Nanobody mutations against an Rv0428c-like SH3 domain-containing protein

The target is the histone acetyltransferase Rv0428c-like SH3 domain-containing protein from Microbacteriaceae.

Target sequence: MSSAAAAAARFVTEAAIGTRVVVRRTIEGGVTDAVGYLRACGPVDCVVETKRGLVTIVLAEIVAAKEVPPPPAPRAPRHPFAD

Starting nanobody, numbered sequentially along the chain: DVQLVESGGGLVQAGGSLRLSCAASGFTFRDYVMYWGRQAPGKGREWVSFIMSYSTTAAYASSVKGRFTISRDNAKNTLYLQMNNLKPEDTALYYCAKLGTTPDEIGGSWGQGTQVTVSS

Here is the predicted structure of the unmutated complex.
Amino acid sequence: MSSAAAAAARFVTEAAIGTRVVVRRTIEGGVTDAVGYLRACGPVDCVVETKRGLVTIVLAEIVAAKEVPPPPAPRAPRHPFAD
Amino acid sequence: DVQLVESGGGLVQAGGSLRLSCAASGFTFRDYVMYWGRQAPGKGREWVSFIMSYSTTAAYASSVKGRFTISRDNAKNTLYLQMNNLKPEDTALYYCAKLGTTPDEIGGSWGQGTQVTVSS
């Protein structure tokens, strides 16, 4: 359990900037996920750009992380869908 | 209560420079990723730059990279943005925030912002 969390934090610190990731972290009462693009990683936290904005993730709170593929492109009508 | 007060905006000609400041209080400034955002008239909000806690690592939006430099002084609880080679496209209300831990959380408060107007 502790070794899996350590591996997840290492993944985040070693991933190339711009990698699309999912990062699961502890919160009071459970866990939550952030999905988006890794924009920076410092010694104690990292920043992920999600579709709702930038978030800080404390490395010590990470319980799982992995690279994810980009979202599938929608079929384009004449007018693009809003996200 | 978190308080963020931006200053240093003004009217400047294209090619000029400004230095923005953000005075922070009500939280342990050194522990947070801090950032500058901006909003131009008729446009959505965009992030401009952020600086990590406990390091000098910073990131920049592509439109400002090479022209703007973010910095922080943890002893003074102050965030800075040095803006060089300003362009009319940089005209916006500039604001700072501490970066939150959820996508829709920016630390609960924004300053009023400081207006930057770049004339051609």

All structures here come from models, and the effects on binding are predicted from them rather than measured.

Under Val33Gln, in round 1, the binder's predicted affinity moves sharply downward. In the starting design, which is the first template, this CDR1 valine rests against target Val47. With glutamine, no reliable bound arrangement emerges, suggesting that a longer, polar side chain suits this hydrophobic spot poorly. Val33 stays.

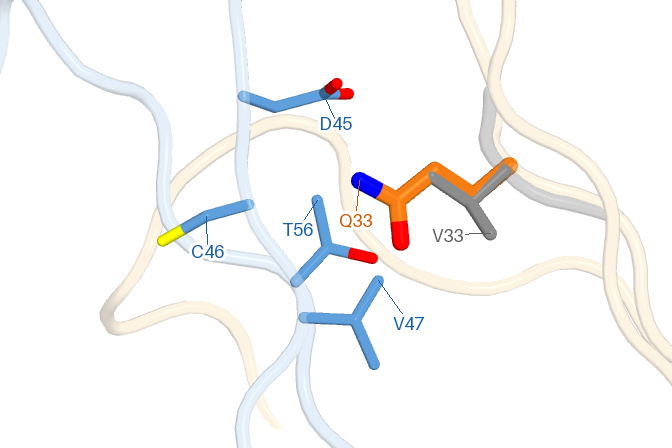
Val33Gln overlaid on the template's pose, with the old side chain gray, the new one orange, and target Asp45, Cys46, Val47 and Thr56 blue. Each close-up shows one of several predicted models, with close polar atoms joined by dashes; the text counts only contacts that most of the models share.

Introducing Val33Asn+Met52Asn+Ser53Trp+Pro103Gln in round 2 greatly decreases computed affinity. In the template, Val33 meets target Val47, Met52 covers target Ala40, Asp45 and Val47, Ser53 grazes target Asp45, and Pro103 lies against target Arg52 and Val55. The variant cannot be placed with confidence and is dropped. Replacing three nonpolar side chains with amides may be responsible, but so may the bulky tryptophan.

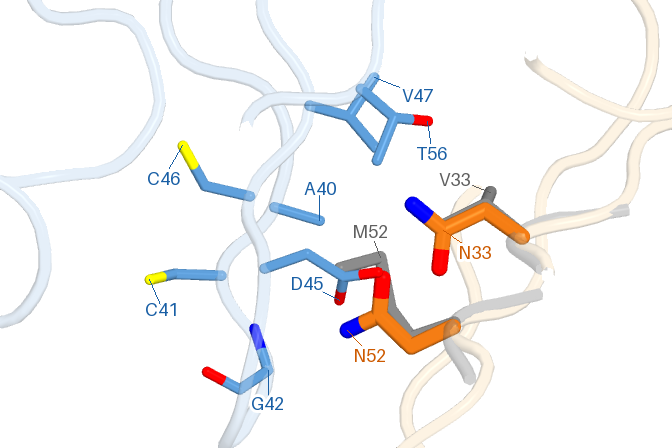
Met52Asn and Val33Asn overlaid on the template's pose, near target Ala40, Asp45, Val47 and Thr56.

For Phe50Tyr+Ser53Gly+Ala59Ser+Thr102Ser in round 3, the predicted binding verdict is much worse. The template's Phe50, in CDR2, sits against target Arg39, Ala40, Val47 and Leu54, while the other three positions only brush the target. No dependable complex emerges. Burying tyrosine's hydroxyl could be costly, although that change is not tested alone. The template stands.

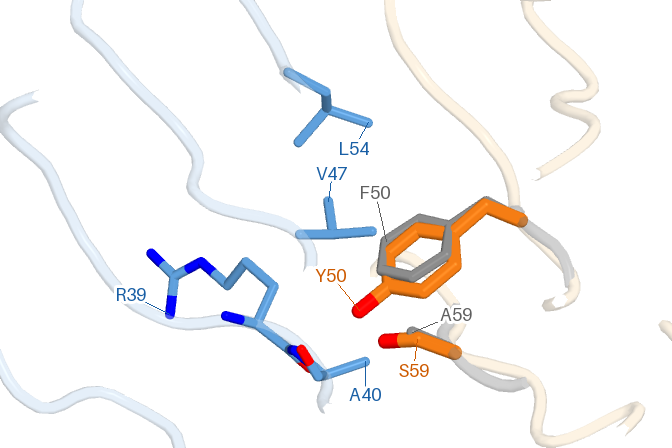
Phe50Tyr and Ala59Ser overlaid on the template's pose, beside target Arg39, Ala40, Val47 and Leu54.

The binder bearing Thr102Asn, in round 4, is expected to stick about as well as the template. This CDR3 threonine skims target Arg25, Leu54 and Val55, and asparagine touches target Arg52 and Val55 just as lightly. Swapping small polar residues seems to matter little at such a loose contact, and Thr102 is retained.

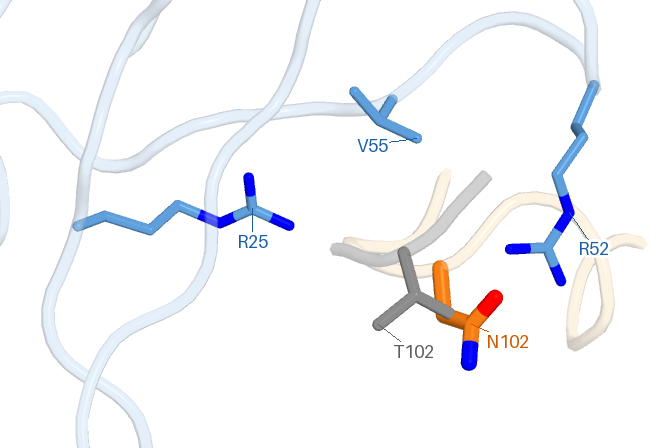
Thr102Asn with target Arg25, Arg52 and Val55.

Modelled affinity after Met52Ser, in round 5, stands far below the template's. Methionine reaches from CDR2 across target Ala40, Asp45 and Val47, whereas the serine variant has no trustworthy placement. Serine is probably too short and polar to cover this strand surface. The mutation is discarded.

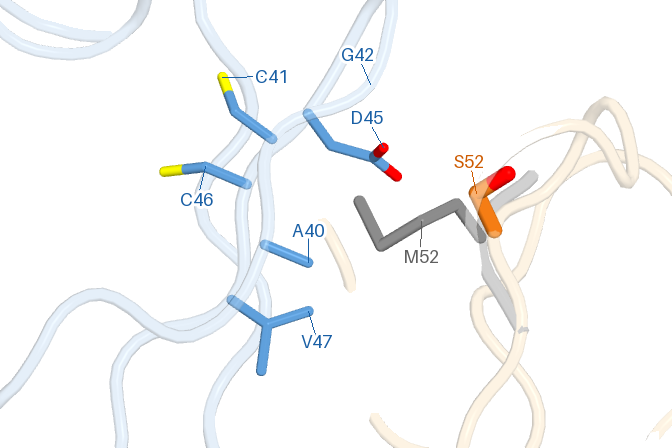
Met52Ser overlaid on the template's pose, near target Ala40, Cys41, Asp45 and Val47.

Round 6, Asp31Asn: essentially no change in predicted binding. Neither aspartate nor asparagine at this CDR1 position keeps a lasting contact with the target, so the negative charge appears to contribute little. The template keeps Asp31.

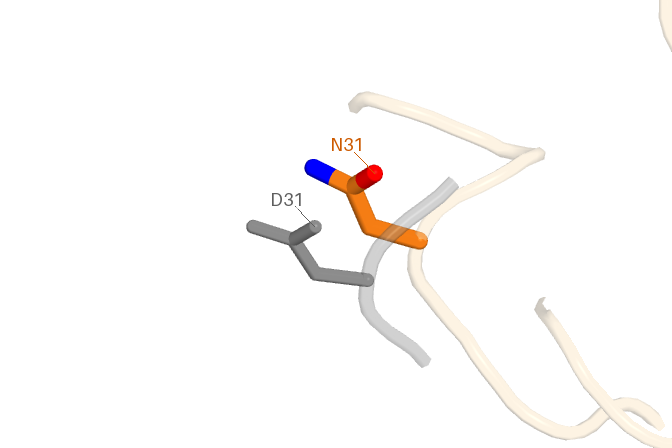
Asp31Asn, with no target residue near enough to draw.

Under Phe50Val+Met52Leu+Asp104Glu+Ile106Leu, in round 7, predicted affinity moves upward. Binder Val50 only grazes target Val47 and Leu54, giving up the broad contact of the phenylalanine ring. Binder Leu52 lies on target Ala40 and Cys41, where methionine covered Ala40, Asp45 and Val47. In CDR3, Glu104 lacks aspartate's salt bridge to target Arg52, Pro103 also leaves that arginine, and position 106 has no stable contact before or after.

Meanwhile, binder Val33 and Leu99 both settle against target Thr56, and Leu99 adds a backbone hydrogen bond to it. A smaller residue at binder position 50 may let the nanobody sit closer to that strand, but no single mutation can take the credit. All four enter the template.

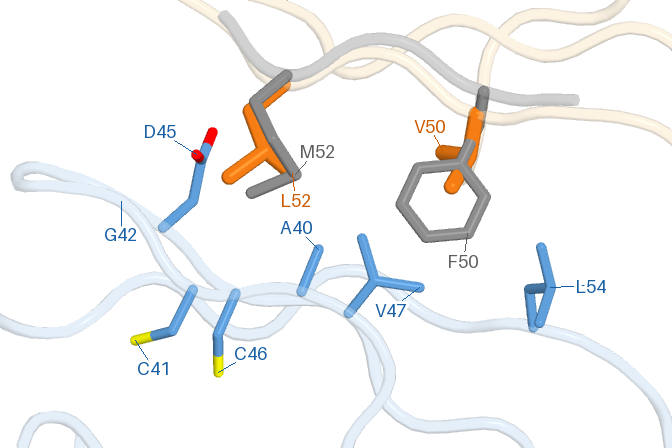
Met52Leu and Phe50Val with target Ala40, Cys41, Asp45, Val47 and Leu54.

Introducing Val33Ala in round 8 strongly decreases the expected affinity. The template's valine now nestles among target Asp45, Val47 and Thr56, while alanine scarcely reaches Thr56. Binder Leu99 also loses its packing against target Val55 and Thr56 and its backbone hydrogen bond to the latter. Together with the glutamine result, this suggests a site that needs both valine's size and its nonpolar character. Val33 remains.

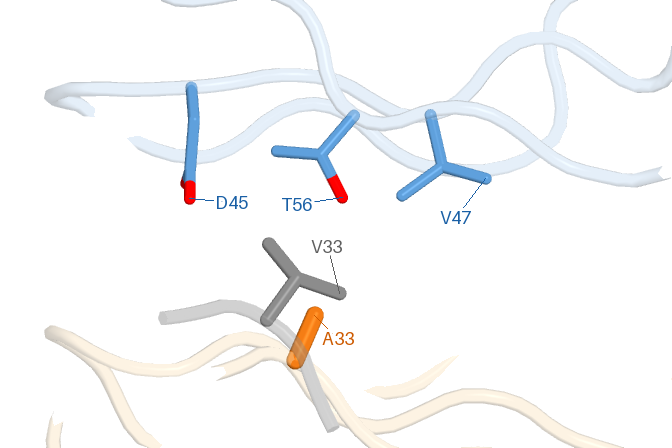
Val33Ala with target Asp45, Val47 and Thr56.

For Leu52Arg+Ser55Ile+Ala59Trp+Leu99Val in round 9, the computed verdict is far weaker binding. The template's Leu52 contacts target Ala40 and Cys41, Ser55 brushes target Pro43, and Ala59 meets target Arg39. Its Leu99 spans target Val47, Leu54, Val55 and Thr56. The variant finds no convincing position and is set aside. Added charge and bulk in CDR2, or shorter reach in CDR3, could each be to blame.

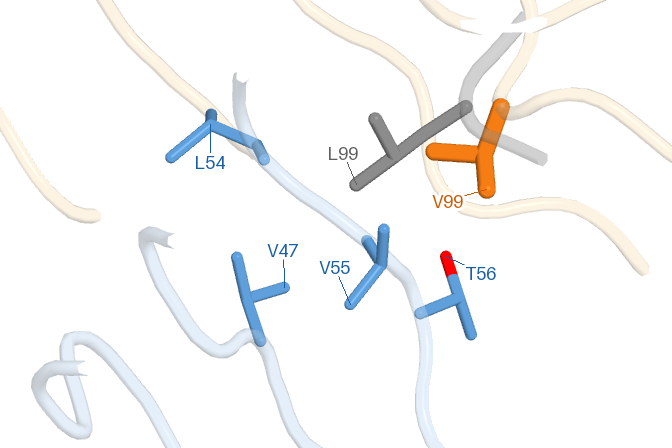
Leu99Val overlaid on the template's pose, beside target Val47, Leu54, Val55 and Thr56.

The binder bearing Tyr54Asn, in round 10, is predicted to stick better than the template. The CDR2 tyrosine leans on target Val44, whereas asparagine meets Pro43 in the same target loop. Binder Pro103 regains target Arg52, although binder Leu99 stops packing against target Thr56. The smaller residue may fit more easily beside this loop. Asn54 is carried forward.

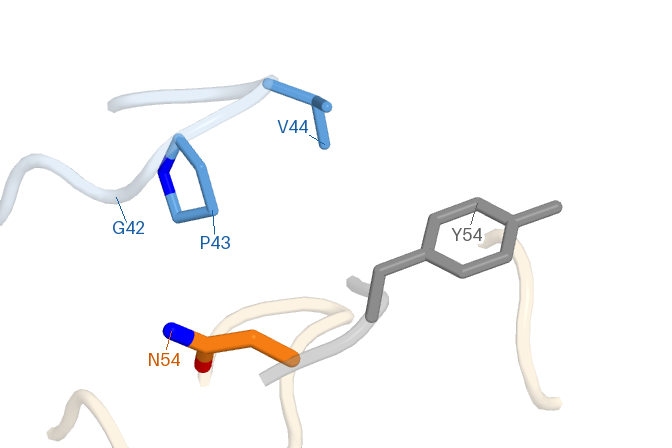
Tyr54Asn with target Gly42, Pro43 and Val44.

Computed affinity after Leu99Tyr, in round 11, stands far below that of the template. Leucine covers target Val47, Leu54 and Val55 and makes a backbone hydrogen bond to target Thr56. Tyrosine holds no persistent contact, the nanobody shifts, and binder Thr101 loses its backbone hydrogen bond to target Arg25. The large, rigid ring probably cannot fit this aliphatic patch. Leu99 stays.

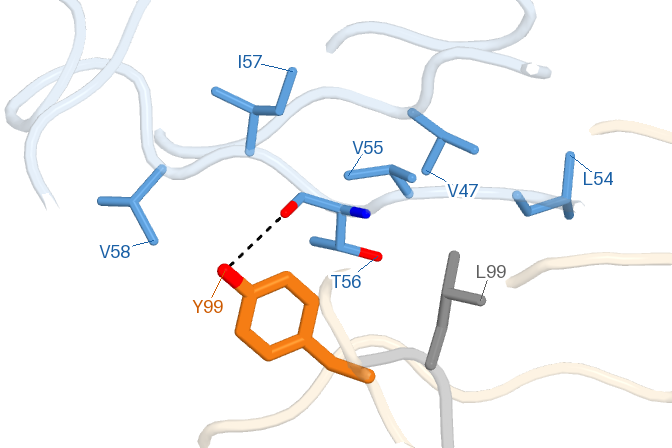
Leu99Tyr with target Val47 and Leu54 through Val58.

Round 12, Gly100Phe: a worse binder by prediction. Both residues make the same backbone-to-backbone hydrogen bond with target Thr56. However, neighbouring binder Leu99 trades its own hydrogen bond to that threonine for a packing contact. Glycine's flexibility may help CDR3 align with the target strand, and the template keeps it.

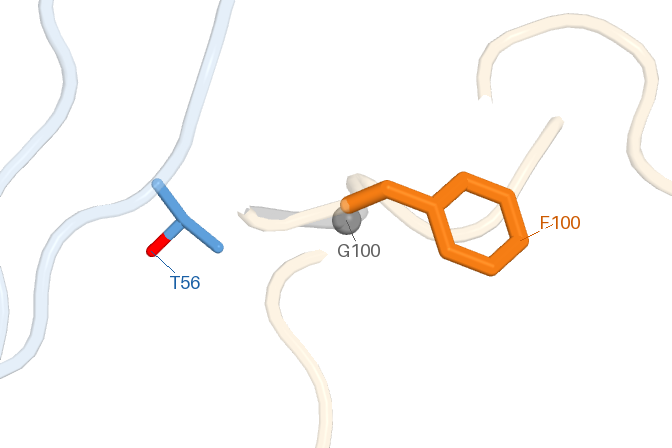
Gly100Phe with target Thr56.

Under Val50Phe+Asn54Arg+Thr57Asn+Glu104Asp, in round 13, modelled affinity moves downward. Binder Phe50 recovers target Arg39, Ala40, Val47 and Leu54, and binder Asn57 turns a glancing contact into a hydrogen bond to the backbone of target Cys41. However, binder Arg54 leaves target Pro43 and only skims Val44, binder position 104 brushes target Leu54 instead of Arg52, and binder Val33 loses target Asp45. New contacts evidently need not improve the overall fit, though the individual effects cannot be separated. None of the four is kept.

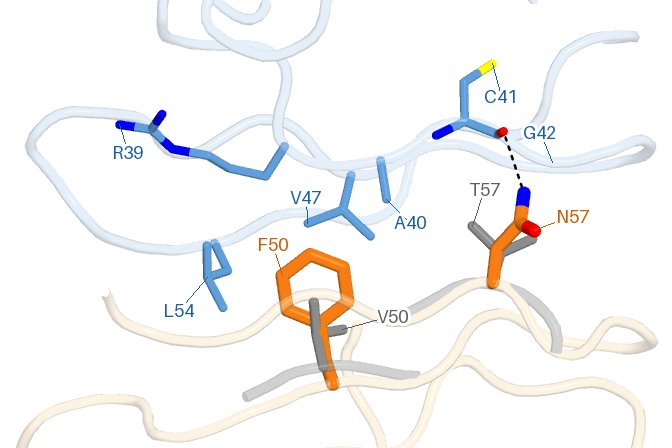
Val50Phe and Thr57Asn with target Arg39, Ala40, Cys41, Val47 and Leu54.

Introducing Val33Gly in round 14 decreases predicted affinity steeply. Valine presses against target Asp45 and Thr56, while glycine has no regular partner. The loss spreads to CDR2, where Leu52 leaves target Ala40 and Cys41 and Ser53 loses a hydrogen bond to target Asp45. Val33 thus appears to help seat the neighbouring loops, and it is retained.

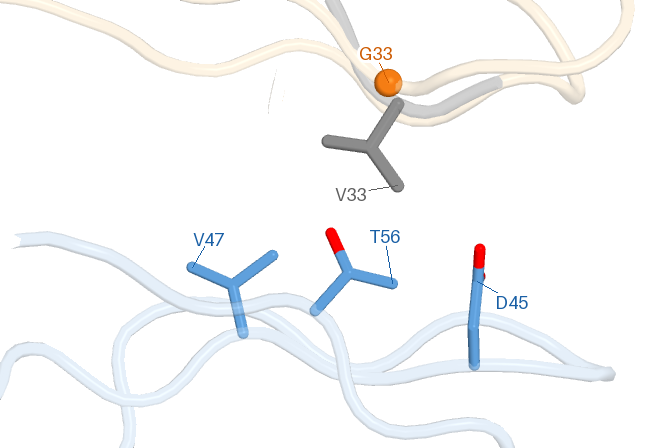
Val33Gly with target Asp45, Val47 and Thr56.

For Gly108Asn in round 15, the predicted verdict is improved binding. This CDR3 position has no sustained target contact with either residue. Elsewhere, binder Val50 closes onto target Val47, and binder Glu104 forms a salt bridge with target Arg52. Local contacts do not explain the gain, which may come from a change in the loop's preferred shape. Asn108 joins the template.

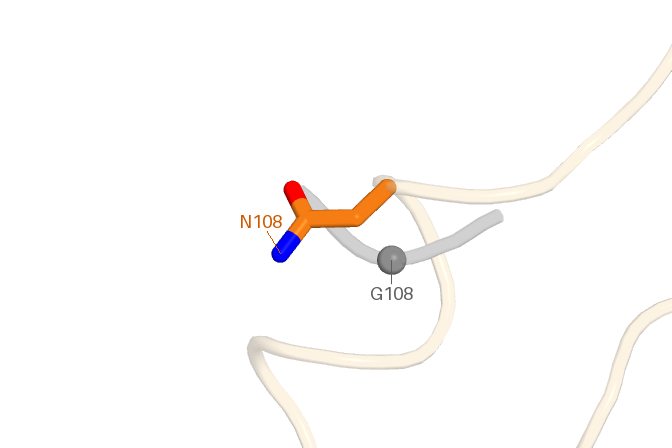
Gly108Asn, with no target residue close enough to show.

The binder bearing Pro103Ser, in round 16, is expected to stick much worse than the template. Proline rests against target Arg52 and Val55, and serine holds neither. Binder Val33, Val50 and Asn54 also lose their packing with target Asp45, Val47 and Pro43, respectively. The ring probably supplies both a nonpolar surface and a restraint on CDR3. Pro103 stays.

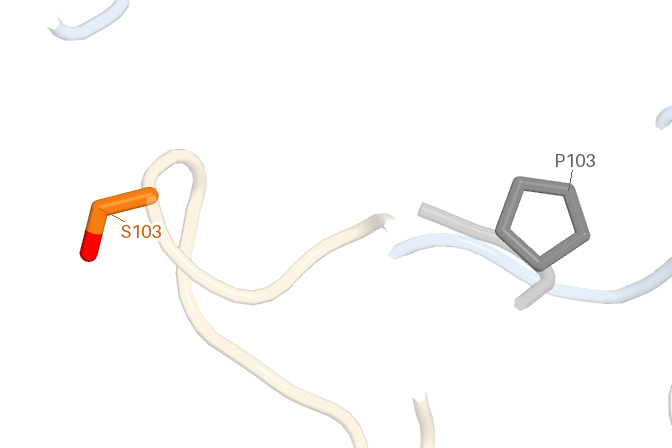
Pro103Ser, with the template overlaid on the variant's pose and no target residue near enough to draw.

The best design overall is the round 15 template, carrying Phe50Val+Met52Leu+Tyr54Asn+Asp104Glu+Ile106Leu+Gly108Asn. It is predicted to bind far better than the starting nanobody, and its interface is modelled with confidence.

Final sequence: DVQLVESGGGLVQAGGSLRLSCAASGFTFRDYVMYWGRQAPGKGREWVSVILSNSTTAAYASSVKGRFTISRDNAKNTLYLQMNNLKPEDTALYYCAKLGTTPEELGNSWGQGTQVTVSS

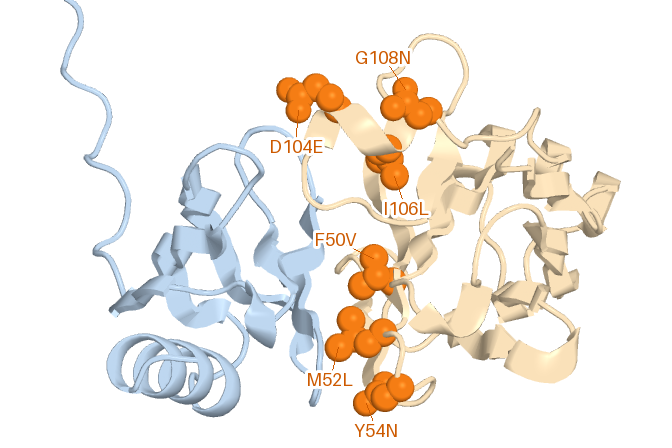
The whole final complex, with the target pale blue, the binder pale orange and the side chains that differ from the start as orange spheres.

The predictions favor a binder that covers the target's strands with medium-sized aliphatic side chains. Binder Val33 fits among target Asp45, Val47 and Thr56, and binder Leu99 covers target Val47, Leu54 and Val55. Binder Leu52 lies over target Ala40, Cys41 and Asp45, with binder Val50 on target Val47, although those two are favored only as part of a group. In CDR3, the models favor Gly100 and Pro103, with backbone hydrogen bonds from Leu99 and Gly100 to target Thr56 and from Thr101 to target Arg25.

Around this core, the favored residues are mostly polar: binder Ser53 bonding to target Asp45, binder Asn54 rather than tyrosine beside target Pro43, binder Glu104 pairing with target Arg52, and binder Asn108 apparently acting indirectly. The binder's framework Trp47 adds a hydrogen bond to target Glu49 and rests on target Leu54, while its Ala59 meets target Arg39. On the binder, the predictions argue against shrinking Val33 or making it polar, placing a small polar residue at 52, putting aromatic rings at 99 or 100, and giving up the proline at 103.